# Antibody Fv substitutions against archaeal ribosomal protein uL23

The target was the archaeal large ribosomal subunit protein uL23: MEKKARPASVWGAKKSAGRAAGRAETSSSFDPYAVLKAPLSTEKSIRQIEFENKLVFAVDRSATKRDVKRAVEQLFKVKVAAVNIQNAFQGTKRAYVRLASGSLASDVSADLGLI

The starting Fv, numbered sequentially along each chain: VH: EVQLVESGGGLIQPGGSLRLSCVVSGFTSSGSRMSWIRQAPGKGLEWVSVIYKSGLTFYADSVKGRFTISRDSSQNTLYLQMNSLRAEDTAVYYCARTKFYFDAWGQGTLVTVSS VL: DIQMTQSPSPLSASVGDRVTITCQASQDISSKLNWYQQKPGKAPKLLIHDASKLHAGVPSRFSGSGSGTDFTFTISSLQPEDIATYYCQQYYSFRWTFGGGTKVEIK

Folding the sequences together gives this model.
Amino acid sequence: MEKKARPASVWGAKKSAGRAAGRAETSSSFDPYAVLKAPLSTEKSIRQIEFENKLVFAVDRSATKRDVKRAVEQLFKVKVAAVNIQNAFQGTKRAYVRLASGSLASDVSADLGLI
Amino acid sequence: EVQLVESGGGLIQPGGSLRLSCVVSGFTSSGSRMSWIRQAPGKGLEWVSVIYKSGLTFYADSVKGRFTISRDSSQNTLYLQMNSLRAEDTAVYYCARTKFYFDAWGQGTLVTVSS
Amino acid sequence: DIQMTQSPSPLSASVGDRVTITCQASQDISSKLNWYQQKPGKAPKLLIHDASKLHAGVPSRFSGSGSGTDFTFTISSLQPEDIATYYCQQYYSFRWTFGGGTKVEIK
Repeated sequence: MEKKARPASVWGAKKSAGRAAGRAETSSSFDPYAVLKAPLSTEKSIRQIEFENKLVFAVDRSATKRDVKRAVEQLFKVKVAAVNIQNAFQGTKRAYVRLASGSLASDVSADLGLI
Repeated sequence: EVQLVESGGGLIQPGGSLRLSCVVSGFTSSGSRMSWIRQAPGKGLEWVSVIYKSGLTFYADSVKGRFTISRDSSQNTLYLQMNSLRAEDTAVYYCARTKFYFDAWGQGTLVTVSS
Repeated sequence: DIQMTQSPSPLSASVGDRVTITCQASQDISSKLNWYQQKPGKAPKLLIHDASKLHAGVPSRFSGSGSGTDFTFTISSLQPEDIATYYCQQYYSFRWTFGGGTKVEIK
């Protein structure tokens, strides 16, 4: 979005574009790494990849379904159909992410080396 | 025989840019995950970036937004574009084949950022 | 990011000694930890992956153990050629991190 079209190529190195480099968002409003902590690879999660088109992640305690969907779509360039969140006993939070048709959890998992 | 050969290192002033190359032989780089790892003189190892088979990329927080990993499959070559270089980027840069570990490494190329 | 803390650093020992290096993760990383050896002027070399699995061609005097946050790397009988710096590295998260290294020297 170039709403504040700052072709301010004049102001500072690589401005301007501001937006490419910085802009009103120099403090990030959304960080996928703050949401997604790790991929989980258990026997159950592997079956979910194969039979349910689902990925399982450890996520931040404050993460919402919307945060998780956004992070997964940004990092993996896929479309997400649904997110279910599970709060574990150990204070960990898990997200079960089902991909939309046209995106395969098995492809993402193979890329990550989970299968 | 697997070989990885880095090049493109040198002396550069702070704020400058440099592109490193890693020519790969003995395997197809696009069929594998590939990483850059660096080591400041007399210091420890720091993972910098990875590119996955799908083309997805991840970066260490210290270089995010300044460095870009890429590859050219037709030349079996991995690249690291380094912009806005700082003194703390001074290091030997290694490229490595990446599984759940780094099982093949190049010899490294030295980047020195100094005024 | 997951911080990896190694100790001791540095370490001096005699040939034949049992050498133990520890690595502590800032959070539970299961068993997703590797150990590397780096000799002066050379690229690092993988010794152990998945906390305890010896990589092909690595001498059996090297071993690893642990899970969760606390990991141990052992050289059962130190040899002169084992002079090197040893690094742990986690691969649990999307951003991989190394420990600070432990330089092993012969007395």

All structures here were modeled, and every effect on binding is a prediction, not a measurement.

## CDR-H2 and the edge of VL

Round 1 made two VH substitutions in CDR-H2, Y to L at position 52 and Y to V at position 59. Y52 had packed against target D111 and L112, while Y59 only grazed target Y33. The pair was predicted to boost binding greatly and became the running best. L52 kept the D111 contact, V59 formed a backbone hydrogen bond to Y33, and VH F58 reached target L112, although VH D61 now sat near the like charge of target D31. Smaller side chains may have let the loop settle more snugly.

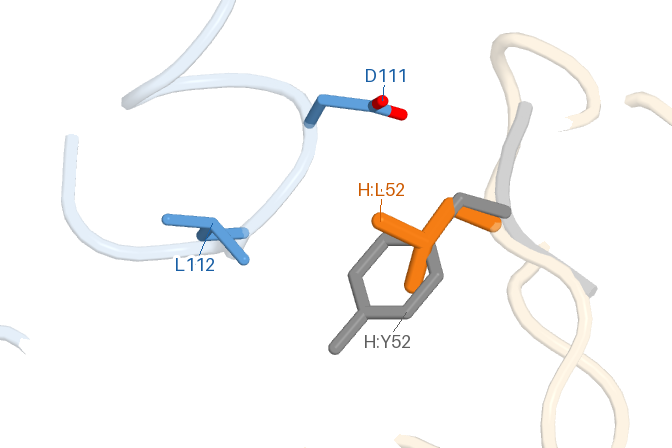
VH Y to L at position 52 beside target D111 and L112, with the old side chain gray, the new one orange and target residues blue. These views use one predicted model apiece and draw its polar contacts as dashes; only those that persist from model to model count as bonds in the text.

Round 2 changed VH S to R at position 54 and L to F at position 56. S54 had hydrogen-bonded to target D111 through both backbone and side chain, and L56 lay against target F76 and K77. By the model, this variant was less likely to bind, and it was dropped. F56 kept the same partners. R54 packed against target D107 and D111 but retained only the backbone bond, so losing the serine hydroxyl is a plausible cost.

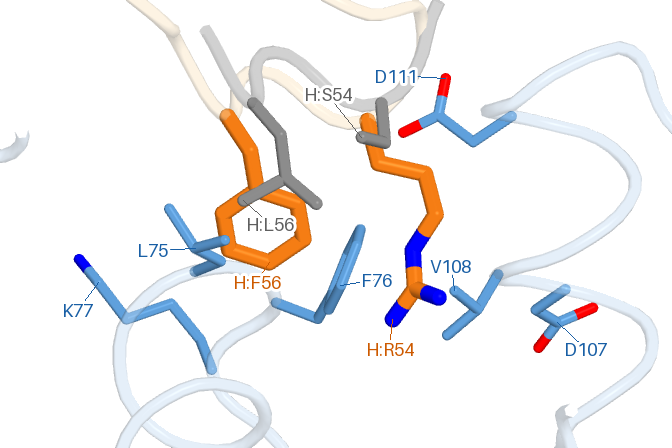
VH S to R at position 54 and L to F at position 56, near target L75, F76, K77, D107, V108 and D111.

Round 3 took VH V back to Y at position 59, where valine's backbone bonded to target Y33. The reversion was predicted to be deleterious, so valine stayed. The bond survived and VH K64 gained contact with Y33, but VH F58 lost target L112. Valine's advantage may therefore lie in how it positioned its neighbor.

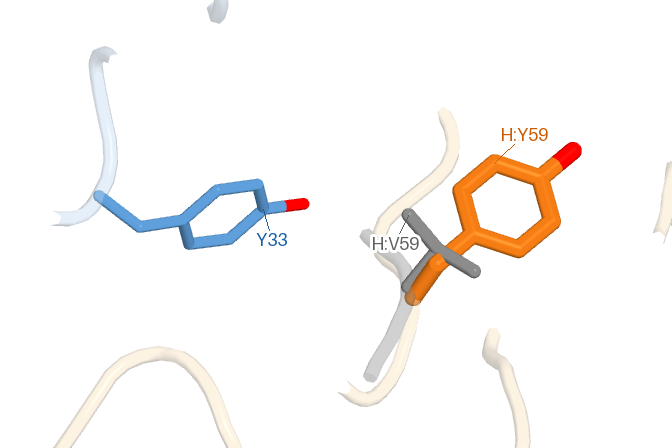
VH V to Y at position 59, next to target Y33.

Round 4 tried VL D to N at position 28, a CDR-L1 residue that only brushed target Q90. The predicted effect was neutral, and the running best stood. N28 made no lasting target contact, while VH V59 picked up packing against target Y33. A charge this peripheral apparently mattered little.

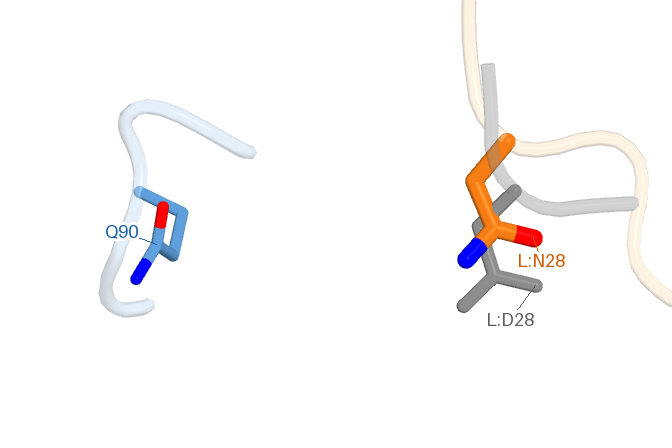
VL D to N at position 28, with target Q90.

Round 5 substituted VH S to N at position 54, the serine bonded to target D111. Predicted binding diminished sharply, and serine was retained. N54 still hydrogen-bonded to and packed against D111, but the backbone bonds from VH positions 53 and 54 were both gone. Backbone NH groups in a turn can cradle a carboxylate, and serine probably fit that arrangement better than a longer side chain.

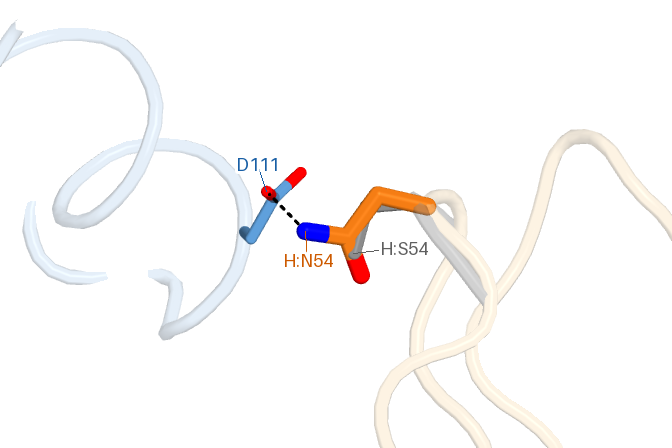
VH S to N at position 54, facing target D111.

## CDR-L3 and the VH loops beside it

Round 6 combined VH R to N at position 33 with VL R to F at position 95. R33, in CDR-H1, had hydrogen-bonded to the backbone of target L112, and R95, in CDR-L3, had rested against target Y33. The model made this variant far less likely to bind, and it was discarded. No reliable bound arrangement emerged. Asparagine may have been too short to reach the backbone, but either substitution could have been responsible.

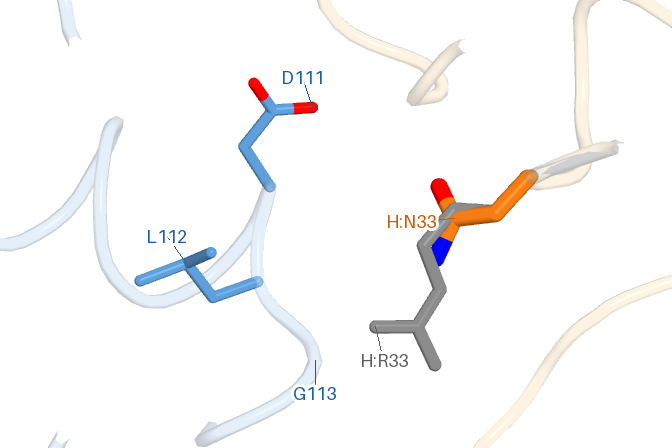
VH R to N at position 33, overlaid on the earlier design's pose with target D111, L112 and G113.

Round 7 changed VL S to G at position 93 and F to L at position 94. S93 had lightly touched target K37 and A38, whereas F94 spread across target Y33, L36 through P39, F57, F76 and L112. Together the substitutions were predicted to be beneficial, giving a new running best. G93 remained a glancing contact, and L94 packed only against L36 and P39. The shorter contact list did not explain the gain, though a smaller side chain and a more flexible backbone may have eased crowding.

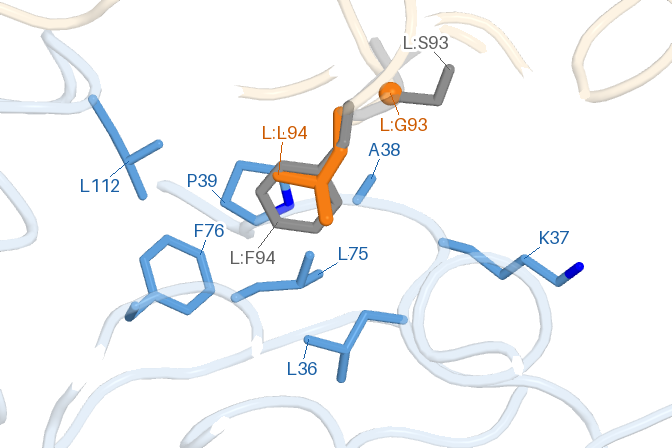
VL S to G at position 93 and F to L at position 94, among target L36, K37, A38, P39, L75, F76 and L112.

Round 8 made VH L to R at position 52 and V to A at position 59. L52 had packed on target D111, and V59 supplied the backbone bond to target Y33. A large loss of binding was predicted, so neither was kept. R52 formed a salt bridge with D111 and touched target F76, but A59 barely reached Y33. The salt bridge evidently did not offset the costs, which may have included the lost bond and a bulky charge beside nonpolar residues.

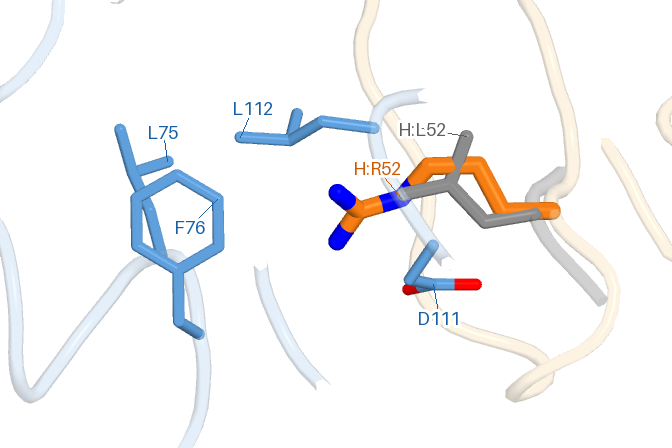
VH L to R at position 52, near target L75, F76, D111 and L112.

Round 9 tested VL L to Y at position 94, where leucine sat against target L36 and P39. This was predicted to be strongly deleterious, and leucine remained. Y94 recovered the broad footprint of the original phenylalanine, including target Y33, F57, F76 and L112. Touching more residues did not mean fitting better: the ring may have crowded this largely nonpolar site, and its hydroxyl may have been costly to bury.

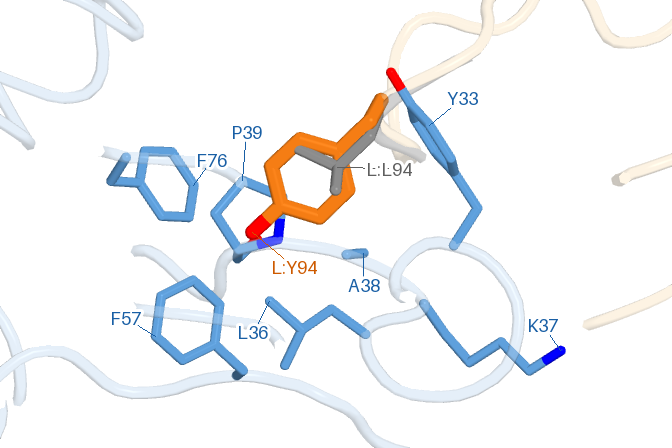
VL L to Y at position 94, with the old binder overlaid on the new pose and target Y33, L36, K37, A38, P39, F57 and F76 drawn.

Round 10 reverted VH L to Y at position 52, the leucine against target D111. The model rated the revertant less likely to bind, leaving the running best unchanged. Y52 regained target L112 and VH R33 bonded to the D111 backbone, but VH L56 lost target K77, perhaps because the ring shifted the loop. Together with round 3, this showed that each first-round substitution contributed to the predicted binding.

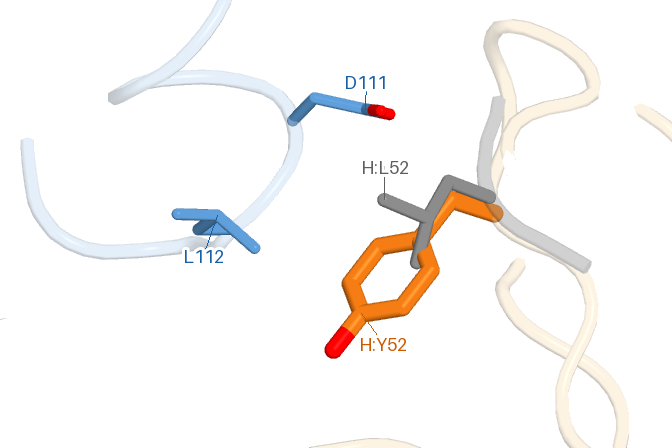
VH L to Y at position 52, alongside target D111 and L112.

Round 11 paired VL L to V at position 94 with R to I at position 95. The old residues had contacted target L36 and P39, and target Y33, respectively. The pair was predicted to diminish binding severely and was set aside. The model could not place the Fv with confidence. Adjacent beta-branched residues might have strained the loop, or the arginine itself might have been needed.

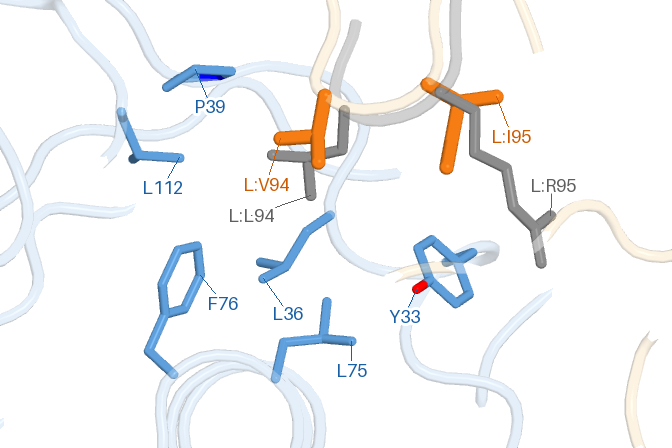
VL L to V at position 94 and R to I at position 95, overlaid on the earlier pose with target Y33, L36, P39, L75, F76 and L112.

Round 12 introduced VH T to H at position 57 and VL G to R at position 93. T57 had skimmed target Y33, and G93 target K37 and A38. Binding was much less likely by the model, and both were dropped. The docking became uncertain, leaving no contacts to interpret. An arginine close to target K37 could have brought crowding and repulsion, but the histidine was not tested alone.

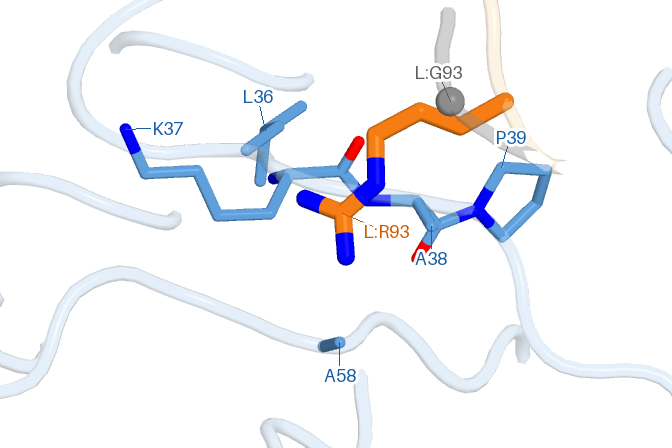
VL G to R at position 93, overlaid on the earlier pose with target L36, K37, A38, P39 and A58.

## The target's F76 patch and C-terminal end

Round 13 substituted VH F to I at position 58, whose ring lay against target Y33, L75, F76 and L112. Predicted binding was about the same, and phenylalanine stayed. I58 held only Y33, while VL K32 gained a hydrogen bond to target S41. Either that bond compensated, or the ring's wider reach was dispensable.

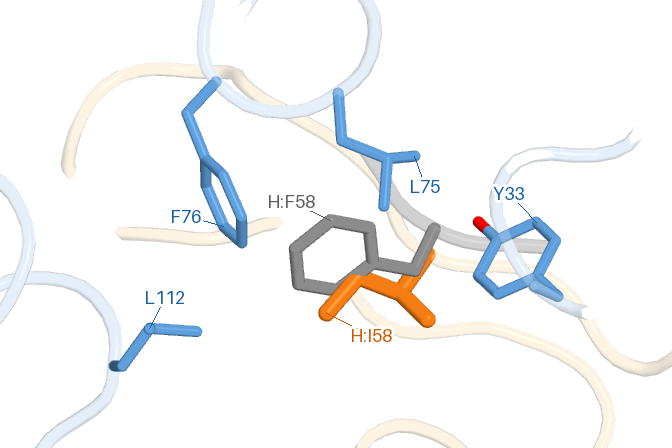
VH F to I at position 58, with target Y33, L75, F76 and L112.

Round 14 changed VH F to N at position 100 in CDR-H3, where the ring had packed on target G113. The substitution was predicted to boost binding and joined the running best. N100 hydrogen-bonded to the G113 backbone, and the bond between VL K32 and target S41 appeared again. Glycine offers a ring little to pack against but leaves its backbone accessible, which likely suited an amide.

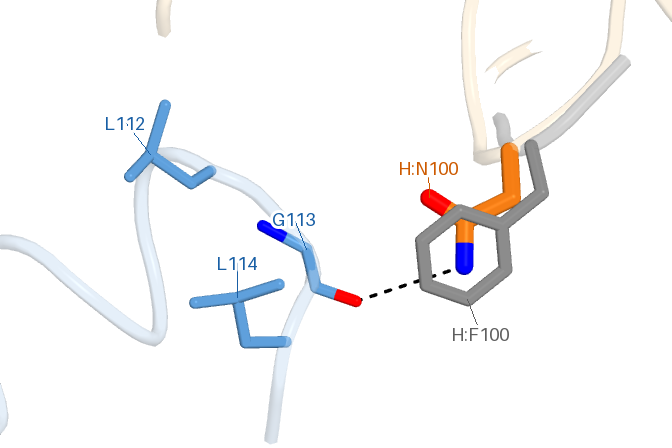
VH F to N at position 100, beside target L112, G113 and L114.

Round 15 made VH L to F at position 56 and T to A at position 57. L56 had contacted target F76 and K77, with T57 just touching target Y33. The combination was predicted to be deleterious and was not carried forward. F56 kept K77 but traded F76 for target Q74 and L75, while A57 stayed marginal. As in round 2, the ring may have fit less well than leucine, though it was never tried alone.

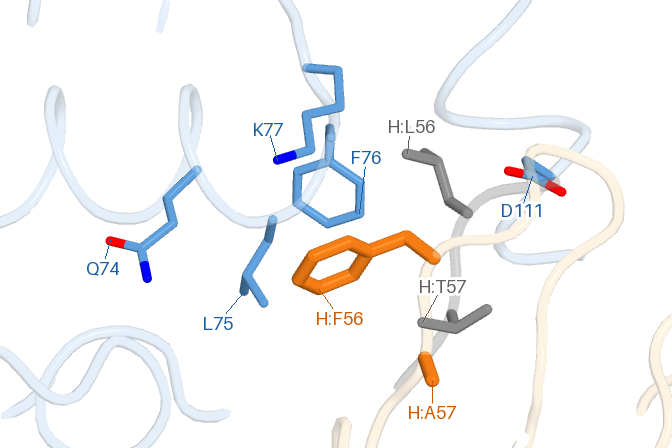
VH L to F at position 56 and T to A at position 57, near target Q74, L75, F76, K77 and D111.

Round 16 combined VH F to P at position 58 with VL Y to S at position 92. F58 had covered target Y33, L75, F76 and L112, and Y92 had packed on target A38 and L40. Predicted binding fell steeply, so the running best held. P58 barely met Y33, and S92 only grazed A38 and P39. Both chains lost packing at once, and proline may also have distorted the VH strand.

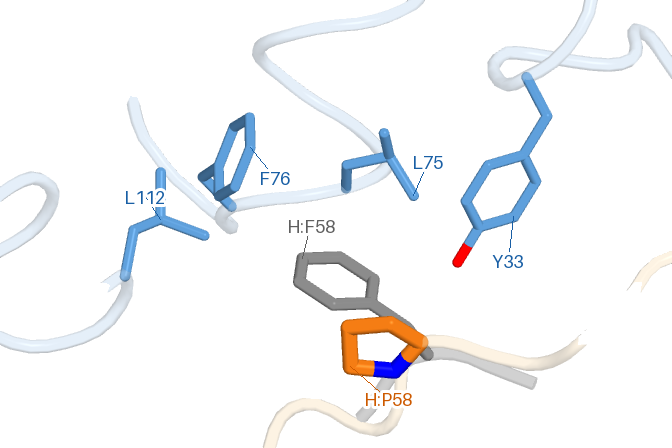
VH F to P at position 58, with target Y33, L75, F76 and L112.

Round 17 tried VL G to A at position 93 and R to L at position 95. G93 had been loosely in touch with target K37 and A38, and R95 lay against target Y33. This variant was far less likely to bind by the model and was rejected. Again no dependable complex was predicted. Every variant lacking R95 had ended this way, which suggested an important role for it, although each carried another substitution.

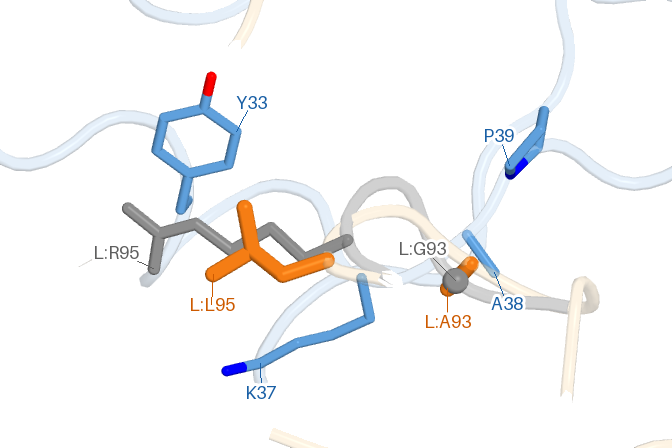
VL G to A at position 93 and R to L at position 95, overlaid on the earlier pose with target Y33, K37, A38 and P39.

Round 18 changed VH R to N at position 33 and L to H at position 56. R33 had bonded to the target L112 backbone, and L56 had packed on target F76 and K77. The pair was predicted to be highly deleterious and was not adopted. H56 kept both partners and added a bond to the F76 backbone, and VH V59 packed on target Y33. However, N33 only brushed target D111, and VH K53 lost its backbone bond to that residue. A loosened hold on D111 and L112 probably outweighed the gains.

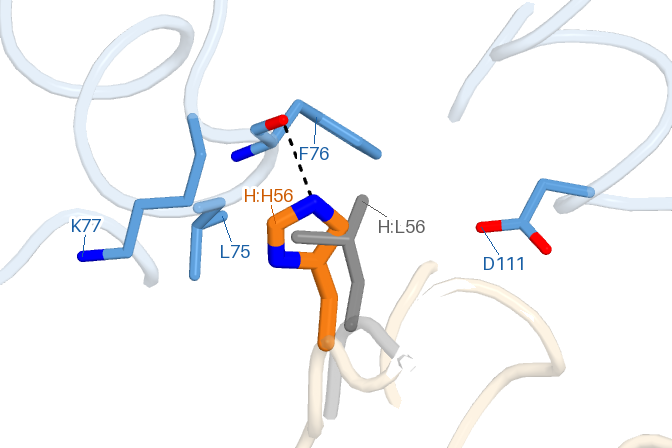
VH L to H at position 56, near target L75, F76, K77 and D111.

## What this target wants from a binder

The best design overall came from round 14 and carried VH L52, V59 and N100 with VL G93 and L94. It had a confidently modeled interface and was predicted to be far more likely to bind than the start.

Its sequence was: VH: EVQLVESGGGLIQPGGSLRLSCVVSGFTSSGSRMSWIRQAPGKGLEWVSVILKSGLTFVADSVKGRFTISRDSSQNTLYLQMNSLRAEDTAVYYCARTKNYFDAWGQGTLVTVSS VL: DIQMTQSPSPLSASVGDRVTITCQASQDISSKLNWYQQKPGKAPKLLIHDASKLHAGVPSRFSGSGSGTDFTFTISSLQPEDIATYYCQQYYGLRWTFGGGTKVEIK

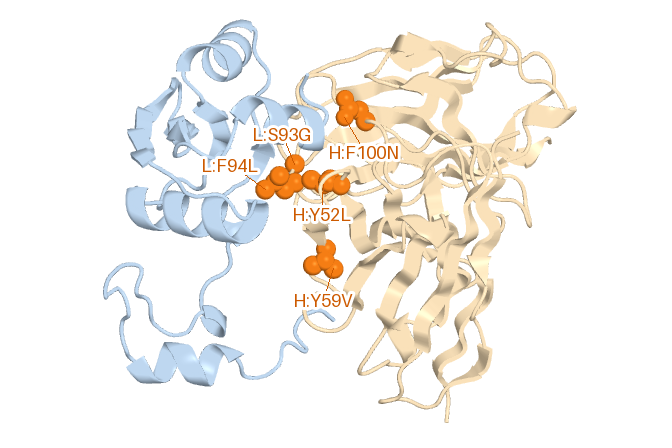
The whole final complex, with the target pale blue, the binder pale orange and side chains that differ from the start as orange spheres.

Around target D111 through G113, the predictions favored well-placed hydrogen bonds: VH S54 and the VH K53 backbone to D111, long VH R33 to the L112 backbone, and small, polar VH N100 to the G113 backbone. Variants that put arginine next to D111 fared worse.

On the nonpolar surface, they favored moderate aliphatic side chains: VH L52 by target D111, VH L56 against target F76 and K77, VH V59 by target Y33, and VL L94 on target L36 and P39, preceded by glycine. VH position 58 accepted phenylalanine or isoleucine. VL Y92 on target A38 and L40 and VL R95 on target Y33 looked worth keeping, though their roles, like that of VH R33, rested on paired substitutions.

The predictions argued against tyrosine at VH 52, VH 59 or VL 94, lengthening VH S54, and replacing VH R33 or VL R95. Broader contact alone was a poor guide, and the favored designs combined compact side chains with intact backbone hydrogen bonds.